Side-chain swaps in a nanobody against ArsD

A methionine on a helix, flanked by a glycine and an aspartate, marked the site on the target, the bacterial arsenical resistance operon repressor ArsD. The binder was a nanobody of 117 residues, numbered here sequentially and not by an antibody scheme.

Target sequence: MTKLEVYDPAMCCSTGVCGPEVDPALVAFAADLKWVAEQGIAVQRYNLGTEPQAFAANPLVLKEMEAGMDRLPIIAVDGHIIATGIYLTREQLAAKLGLTPSKPRITVKADGSSCCSPKTGCC

Starting binder: QWQLVESGGGLVQAGGSLRLSCTASGFISRILHMGWYRQTAGNEREWVAFIDRAGKTYYADSVKGRFTISRDNAKNTVYLQMNSLKPEDTAVYYCAAISRSDTEVSWGQGTPVTVSS

Here is the predicted structure of the unmutated complex.
Amino acid sequence: MTKLEVYDPAMCCSTGVCGPEVDPALVAFAADLKWVAEQGIAVQRYNLGTEPQAFAANPLVLKEMEAGMDRLPIIAVDGHIIATGIYLTREQLAAKLGLTPSKPRITVKADGSSCCSPKTGCC
Amino acid sequence: QWQLVESGGGLVQAGGSLRLSCTASGFISRILHMGWYRQTAGNEREWVAFIDRAGKTYYADSVKGRFTISRDNAKNTVYLQMNSLKPEDTAVYYCAAISRSDTEVSWGQGTPVTVSS
């Protein structure tokens, strides 16, 4: 099974929704990761603020972090880093994973629960 | 291999200040960055502040403007100046270090901070 890993910086919320403030780029990325998971890709996400051991245990991640904390986020596919310091778009994720990006389709009911979890150290 | 030793915790009234220290002692190979986490009973540790190798500082939103992290490279020591303390800052504060030569986060033993109302 193809595995996508995201090593997020230490931040309040990886979903982009932290109380009254919303980061549209993080909201979009969280939705894109949900879409990737729906395609059968194993998705794992690590937050430096709550899961620093996952970072320390990965030598490739440590090598990138040697240049500073602004090398995060790190995105990897099957243990190979495909992006540093930026969040990829859905199209870029799809290209790296061999998927066809979704287009707008028949809309479903709004999902109102896109807040960060308590384990990410926000909300 | 090295050890992290925290100090400076204690009991303080709301609105008060404390300064925490964390010294890396023993055999030190390469420290990439150091920082502070805190933990309340029954919860996971949460990040408070980092200082990277270049001296750039990063803060959790809940402490930004009240806490200041700094380092003294000659002493391998990181400080956390905590001002305008609130009861919700009550926690055990842990120093953490990430080194290129180890594949594990190094943790101190923790220093308790209690902020009374």
């Amino acid at each position: 099974m193809t595995k996508l890993e995201v090593y997020d910086p230490a931040m309040c919320c990886s979903t982009g929704v932290c109380g009254p403030e919303v980061d549209p780029a993080l909201v979009a990325f969280a939705a894109d990761l949900k879409w990737v998971a729906e395609q059968g890709i194993a998705v794992q996400r690590y937050n430096l603020g709550t899961e620093p051991q996952a970072f320390a245990a990965n030598p490739l991640v440590l090598k990138e972090m040697e240049a500073g904390m602004d090398r995060l986020p790190i995105i990897a596919v099957d243990g190979h880093i495909i992006a540093t310091g930026i969040y990829l778009t859905r199209e870029q994720l799809a290209a790296k994973l061999g998927l066809t990006p979704s287009k707008p389709r028949i809309t479903v009911k709004a999902d109102g629960s896109s807040c960060c979890s308590p384990k990410t150290g926000c909300c | 291999q090295w050890q992290l030793v925290e100090s400076g915790g204690g009991l303080v009234q709301a609105g008060g200040s404390l300064r925490l220290s964390c010294t890396a002692s023993g055999f030190i190979s390469r420290i990439l960055h150091m920082g502070w986490y805190r933990q309340t009973a029954g919860n996971e540790r949460e990040w408070v502040a980092f200082i990277d190798r270049a001296g750039k500082t990063y803060y959790a939103d809940s402490v930004k403007g009240r806490f200041t992290i700094s380092r003294d490279n000659a002493k391998n020591t990181v400080y956390l100046q905590m001002n305008s303390l609130k009861p919700e800052d009550t926690a055990v504060y842990y120093c953490a270090a990430i080194s290129r030569s180890d594949t594990e986060v190094s943790w101190g033993q923790g220093t308790p901070v209690t902020v009374s109302s």

All structures and binding effects were computed, and none was measured. Each variant was made from, and compared with, the best design so far, called the reference. Swaps were always in the binder.

At the start, that methionine, target Met69, lay against binder His33, Phe50 and Tyr58. The nanobody's framework met target Ala10, Leu48, Gly49 and Pro52, while CDR3 ran past target Gln53 and formed a salt bridge with target Glu66.

1. Glu104→Val likely made the nanobody a much looser binder than the reference. In CDR3, Glu104 had rested against target Gln53, whereas the variant could not be placed reliably on the target. Trading a carboxylate for a hydrocarbon beside a polar amide may have been unfavorable. The starting design remained the reference.

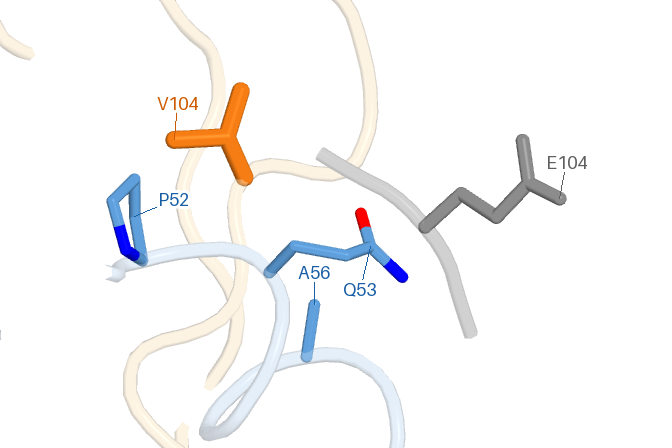
Glu104→Val laid onto the earlier pose, with the old side chain gray, the new one orange, and target Pro52, Gln53 and Ala56 blue. Dashes in these pictures mark polar contacts in a single prediction; the discussion ignores those that don't recur across predictions.

2. Once Ala54→Ile was in the sequence, predicted affinity was higher. Ala54 in CDR2 had made no lasting contact, but the longer isoleucine reached target Gly68, where the absence of a side chain allows a close approach. Nearby, binder Asp52 gained packing against that glycine and a hydrogen bond to the backbone of target Met69, and binder Arg53 bonded to the backbone of target Glu66. The swap seemed to seat the whole loop better, and this variant became the reference.

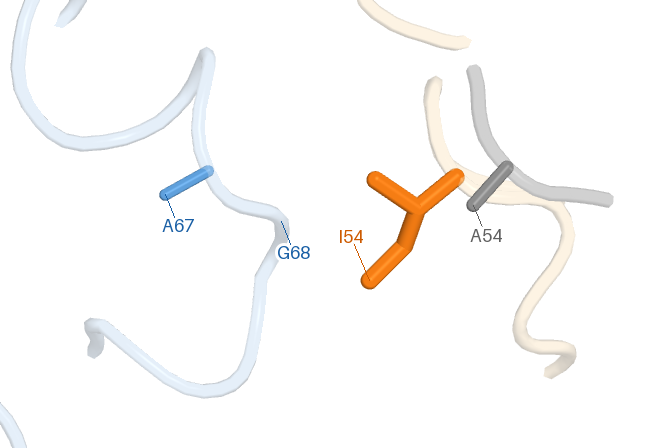
Ala54→Ile beside target Ala67 and Gly68.

3. For the Lys56→Arg + Ile98→Thr variant, binding probably deteriorated sharply. Lys56 in CDR2 had formed a salt bridge with target Asp70, and Ile98 in CDR3 had covered target Ala56. No dependable complex emerged. Arginine kept the charge but changed its geometry, and threonine offered less nonpolar surface, so either could have been responsible. Both were dropped.

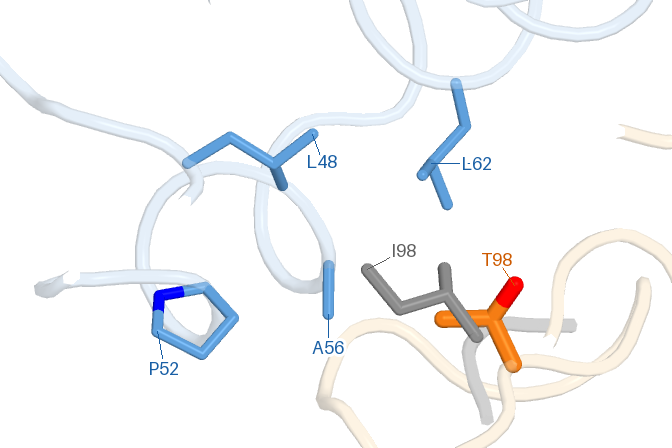
Ile98→Thr laid onto the earlier pose, with target Leu48, Pro52, Ala56 and Leu62.

4. With Asp52→Trp + Thr103→Trp, predicted binding went far down. Asp52 had fitted against target Gly68 and Met69, bonding to the latter's backbone, while the backbone of Thr103 in CDR3 had bonded to target Gln53. The variant's position on the target was uncertain. An indole might have been too large for the space the aspartate filled, but the two effects could not be separated. Neither swap was kept.

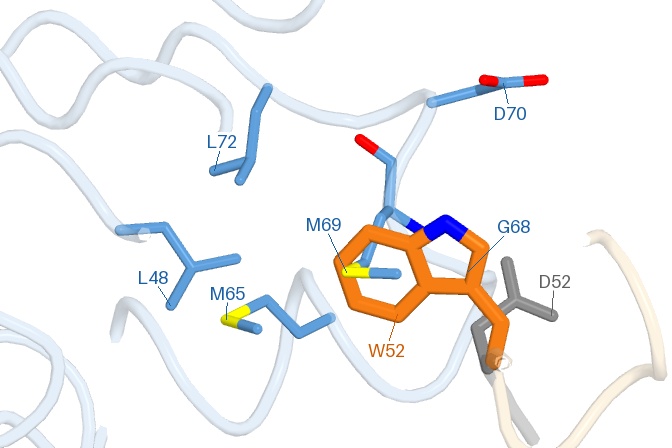
Asp52→Trp laid onto the earlier pose, among target residues including Met65, Gly68, Met69 and Asp70.

5. Glu104→Ile likely gave a far looser binder, and the reference stood. As with valine, no credible arrangement replaced the one in which Glu104 touched target Gln53. Both replacements were nonpolar and branched at the beta carbon, leaving either property as a possible cause.

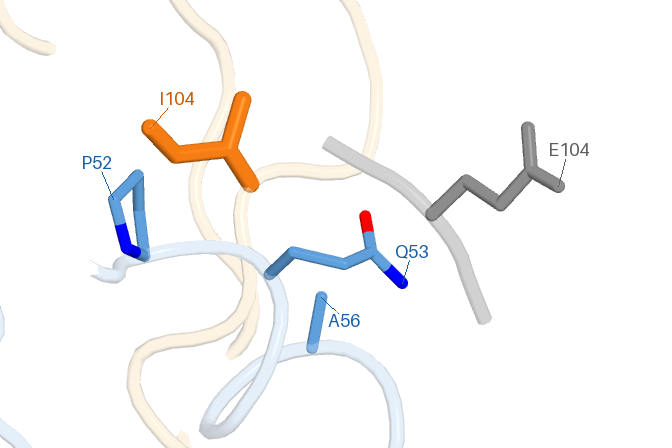
Glu104→Ile laid onto the earlier pose, near target Pro52, Gln53 and Ala56.

6. With Arg53→Tyr in the sequence, modelled affinity was lower. Arg53 in CDR2 had hydrogen-bonded to the backbone of target Glu66, but tyrosine found no steady partner, and binder Arg100 also came away from target Leu62. A long, flexible donor presumably reached that backbone more easily than a rigid phenol did. Arginine was retained.

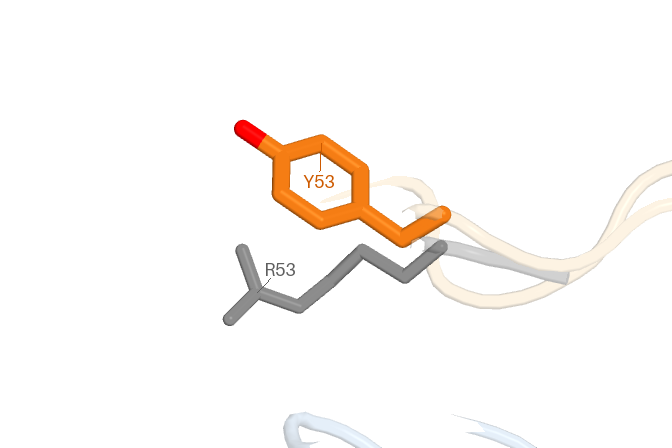
Arg53→Tyr, with the old binder laid onto the new pose and no target residue near enough to draw.

7. For the Glu104→Thr variant, binding probably persisted about unchanged. Threonine lay against target Gln53 as glutamate had. Since threonine is uncharged and shaped much like valine, the earlier losses seemed to reflect missing polarity more than branching or missing charge. The reference kept Glu104.

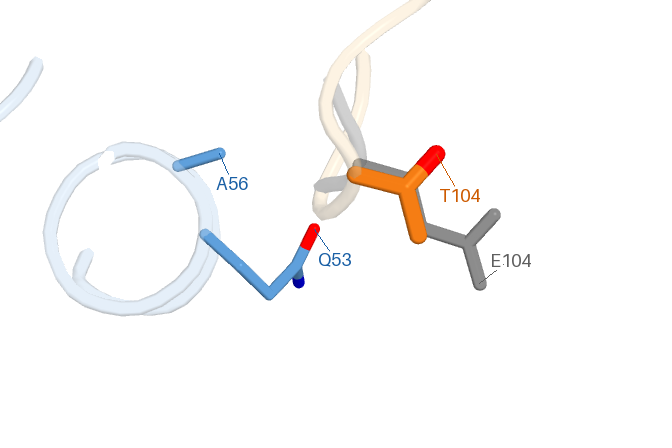
Glu104→Thr near target Gln53 and Ala56, with the old binder laid onto the new pose.

8. Computed binding went down with Asp52→Glu. Glutamate preserved the packing and backbone hydrogen bond at target Met69 but lost target Gly68. Binder His33 and Trp47 gained bonds to the target backbone, while binder Arg53 lost its own, and binder Phe50 and Lys56 lost packing against target Ala10 and Asp70, respectively. One extra methylene appeared enough to unsettle CDR2, so aspartate stayed.

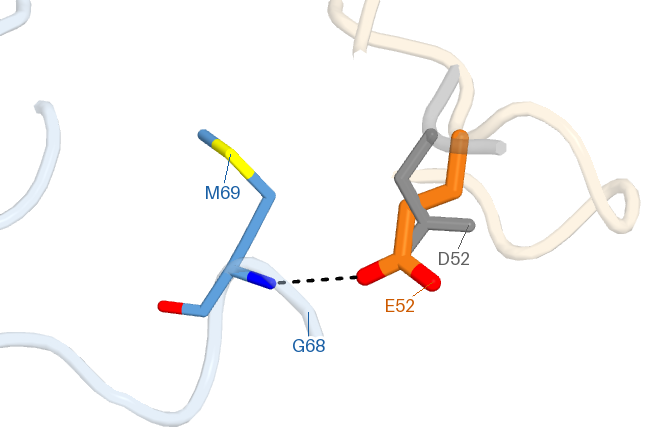
Asp52→Glu beside target Gly68 and Met69, with the old binder laid onto the new pose.

9. Thr103→Tyr likely left the binder neither appreciably tighter nor looser. The hydrogen bond to target Gln53 survived, as it came from the binder's backbone. The ring added contact with target Ala57 and Pro59, but this extra surface brought no evident benefit, and the swap was not carried forward.

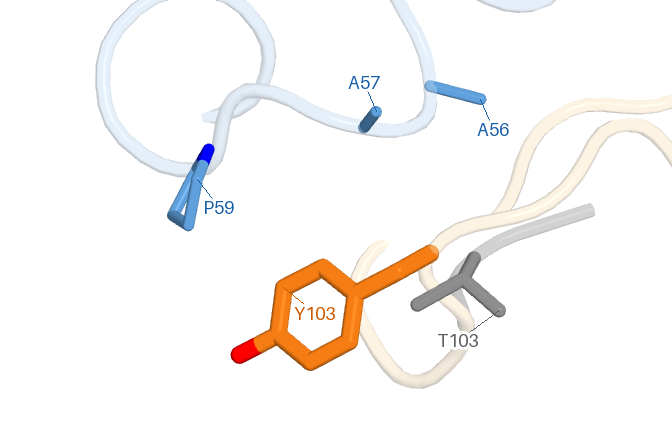
Thr103→Tyr with target Ala56, Ala57 and Pro59.

10. Once Phe50→Tyr + Tyr58→Asp were in CDR2, expected affinity was higher. Tyr50 kept phenylalanine's contacts with target Ala10 and Leu48, though not with target Met69. Asp58 still touched that methionine, gave up tyrosine's hydrogen bond to target Asp70, and reached target Met11. Binder His33 also gained contact with target Met65. This comparison alone could not divide the credit, and both swaps entered the reference.

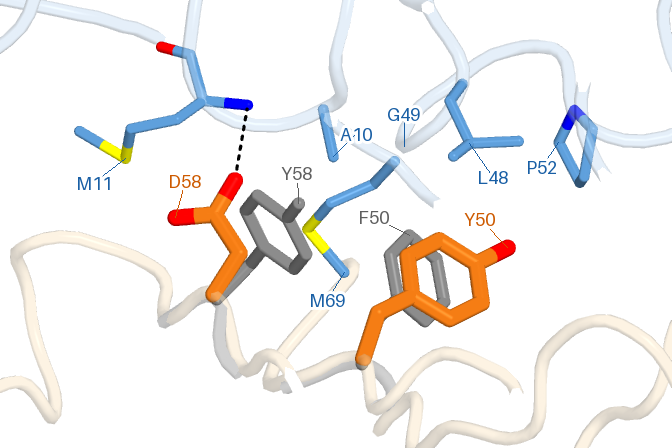
Phe50→Tyr + Tyr58→Asp near target Ala10, Met11, Leu48 and Met69, with the old binder laid onto the new pose.

11. For the His33→Phe variant, binding probably stayed much the same. In CDR1, histidine had touched target Met65 and Met69, whereas phenylalanine met target Leu48. Binder Leu32, Ile54 and Trp107 gained packing, but binder Tyr50 lost target Leu48, binder Asp58 lost target Met69, and binder Tyr37 lost its bond to the backbone of target Gly49. Gains and losses may have cancelled. The reference was unchanged.

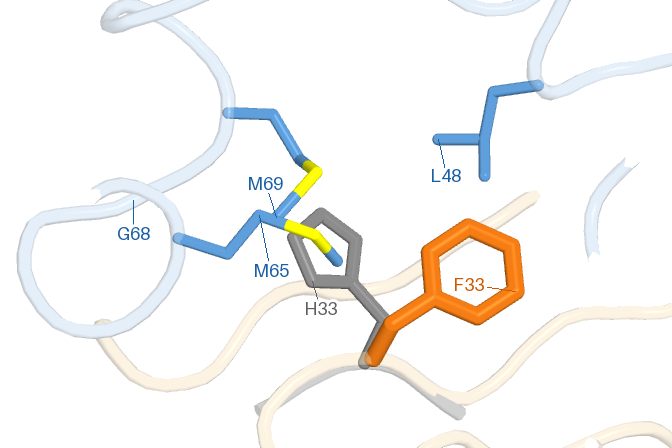
His33→Phe among target Leu48, Met65, Gly68 and Met69.

12. With Tyr50→Ser, predicted binding roughly stayed put. The ring had pressed against target Ala10 and Leu48, while serine only grazed target Ala10 and Met69. Binder His33 picked up target Leu48 and binder Ile98 reached target Pro52, perhaps compensating. An aromatic side chain thus seemed dispensable here, although the reference kept it.

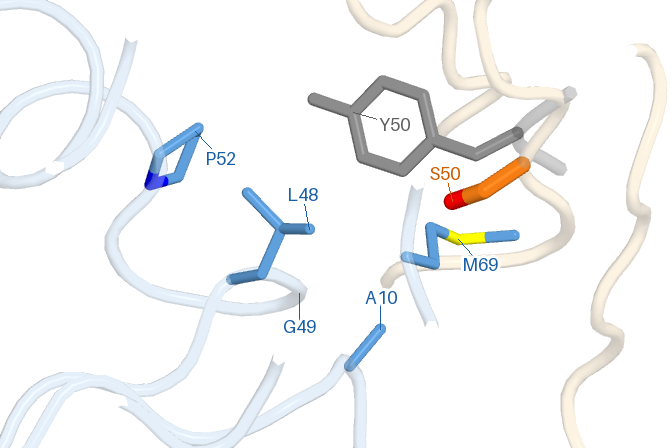
Tyr50→Ser with target Ala10, Leu48, Gly49, Pro52 and Met69.

13. Asp52→Ile + Val105→Ile likely made the binder much looser. Asp52 had bonded to the backbone of target Met69, and Val105 in CDR3 had nestled against target Pro52 and Gln53. The variant had no trustworthy placement. Removing a polar group at the first position or adding bulk at the second could each have hurt, and both swaps were set aside.

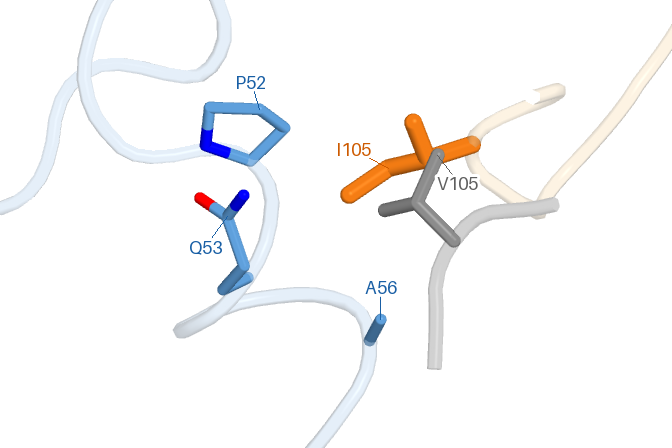
Val105→Ile near target Pro52, Gln53 and Ala56.

14. After Arg100→Ser, modelled affinity was essentially unchanged. Arg100 in CDR3 had stretched along target Lys63 and Glu66, forming a salt bridge with the latter, while serine merely brushed target Leu62 and Glu66. The bridge apparently contributed little, as often happens when water competes for both charges. The swap was not adopted.

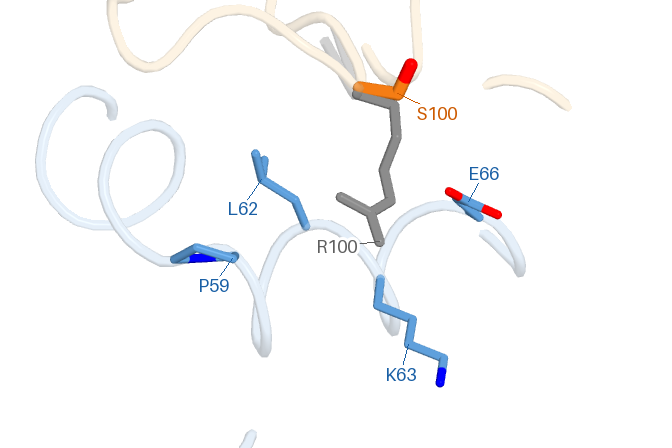
Arg100→Ser with target Pro59, Leu62, Lys63 and Glu66.

15. For the Asp58→Tyr variant, binding probably deteriorated. The restored tyrosine regained its hydrogen bond to target Asp70 but lost target Met11. Binder Ile54 gained contact with target Gly68, and binder Tyr37 lost its bond to the backbone of target Gly49. Because Tyr50 was still present, this reversal indicated that Asp58 itself helped, though the mixed contact changes did not establish why. Asp58 stayed.

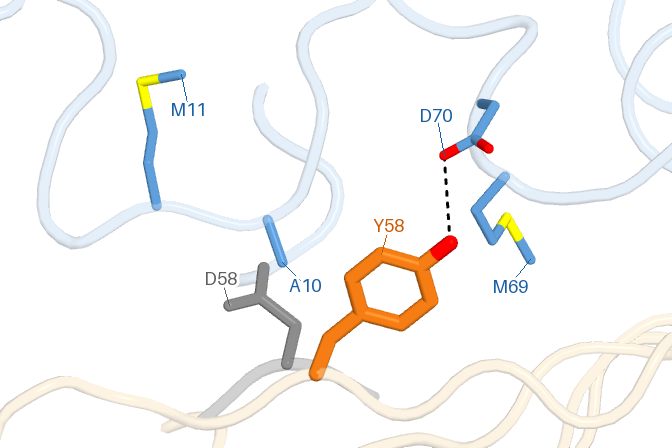
Asp58→Tyr with target Ala10, Met11, Met69 and Asp70.

16. Predicted binding fell steeply with Asp52→Lys. Aspartate had sat closely against target Gly68 and Met69, and the lysine variant yielded no convincing complex. Lysine both lengthened the side chain and reversed its charge. Taken with the milder loss for glutamate, this suggested a position suited to a short acidic residue. The reference stood.

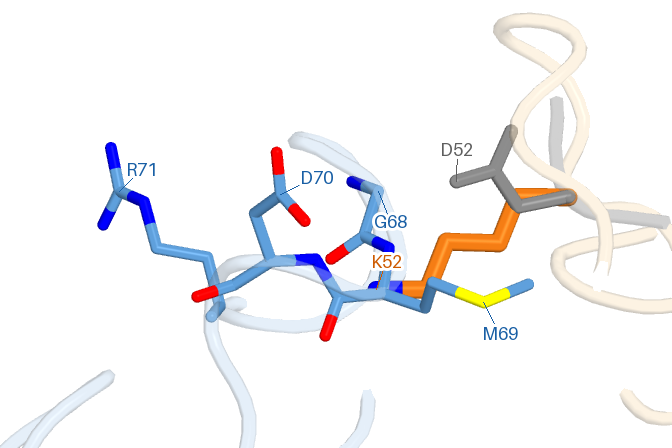
Asp52→Lys laid onto the earlier pose, beside target Gly68, Met69, Asp70 and Arg71.

17. Leu32→Val + Val105→Asn likely produced a far looser binder. Leu32 in CDR1 had leaned on target Leu62 and Glu66, and Val105 on target Pro52 and Gln53. The new contacts could not be assigned reliably. Shortening one side chain and making the other polar might each have weakened nonpolar packing, but neither swap was tested alone. Both were discarded.

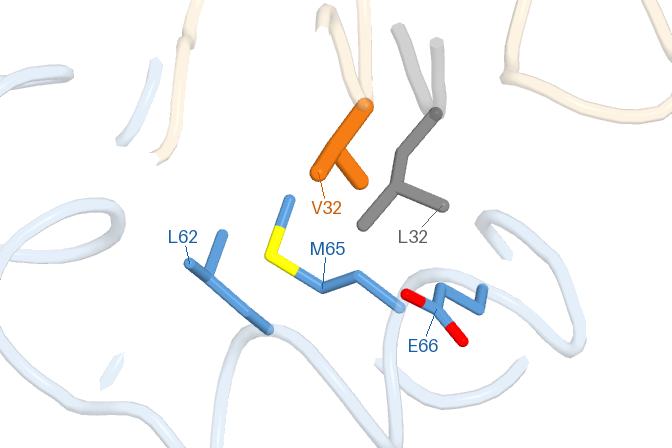
Leu32→Val with target Leu62, Met65 and Glu66.

18. Once Arg100→Ala was in place, computed affinity was about the same. Alanine lost the salt bridge and made only glancing contact with target Leu62 and Glu66. Its agreement with serine suggested that neither charge nor a polar side chain was needed here. The reference retained arginine.

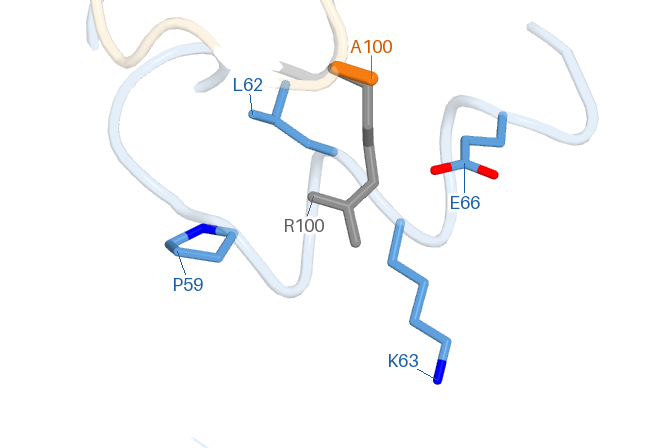
Arg100→Ala with target Pro59, Leu62, Lys63 and Glu66.

19. For the His33→Leu variant, binding probably improved greatly. Where histidine had touched target Met65 and Met69, leucine spanned target Leu48 and Met69, although binder Asp58 lost contact with the latter. Phenylalanine had reached only the first of that pair. A compact aliphatic side chain may therefore have fitted between these two nonpolar residues better than either flat ring. This variant became the reference.

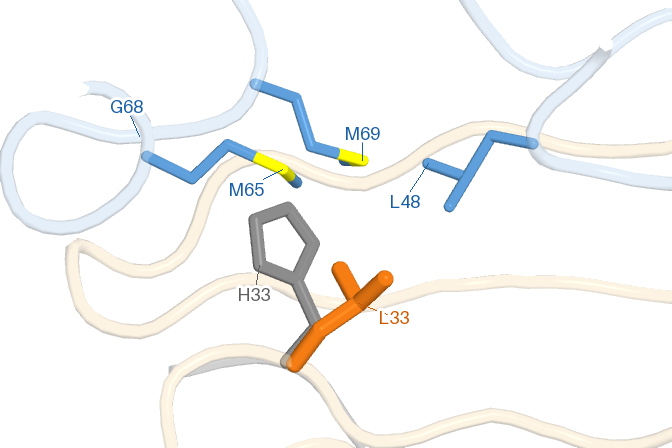
His33→Leu among target Leu48, Met65, Gly68 and Met69.

The best design overall was variant 19, which carried His33→Leu + Phe50→Tyr + Ala54→Ile + Tyr58→Asp. It was predicted to bind far better than the start, with a confidently modelled interface.

Final binder: QWQLVESGGGLVQAGGSLRLSCTASGFISRILLMGWYRQTAGNEREWVAYIDRIGKTDYADSVKGRFTISRDNAKNTVYLQMNSLKPEDTAVYYCAAISRSDTEVSWGQGTPVTVSS

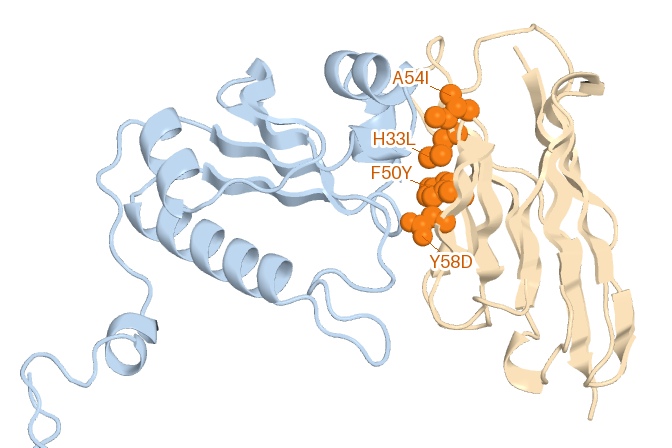
The whole final complex, with the target pale blue, the binder pale orange and the side chains that differ from the start as orange spheres.

The predictions favored a binder that fitted closely around target Leu48 and Met69 and hydrogen-bonded to the backbone near both. In the binder, this meant leucine at 33 to span the two side chains, a short aspartate at 52 and arginine at 53 to engage the backbone, and isoleucine at 54 to reach the target's Ala67–Gly68 stretch. Aspartate was preferred to tyrosine at binder position 58, and position 104 appeared to need a polar side chain beside target Gln53.

Binder positions 50, 100 and 103 were more permissive, accepting serine, serine or alanine, and tyrosine, respectively. Binder Leu32, Lys56, Ile98 and Val105 were changed only in pairs that fared badly, so keeping them was the cautious reading. The changes the predictions most clearly disfavored were a longer or positively charged side chain at binder position 52, a purely nonpolar one at 104, and tyrosine at 53 or 58.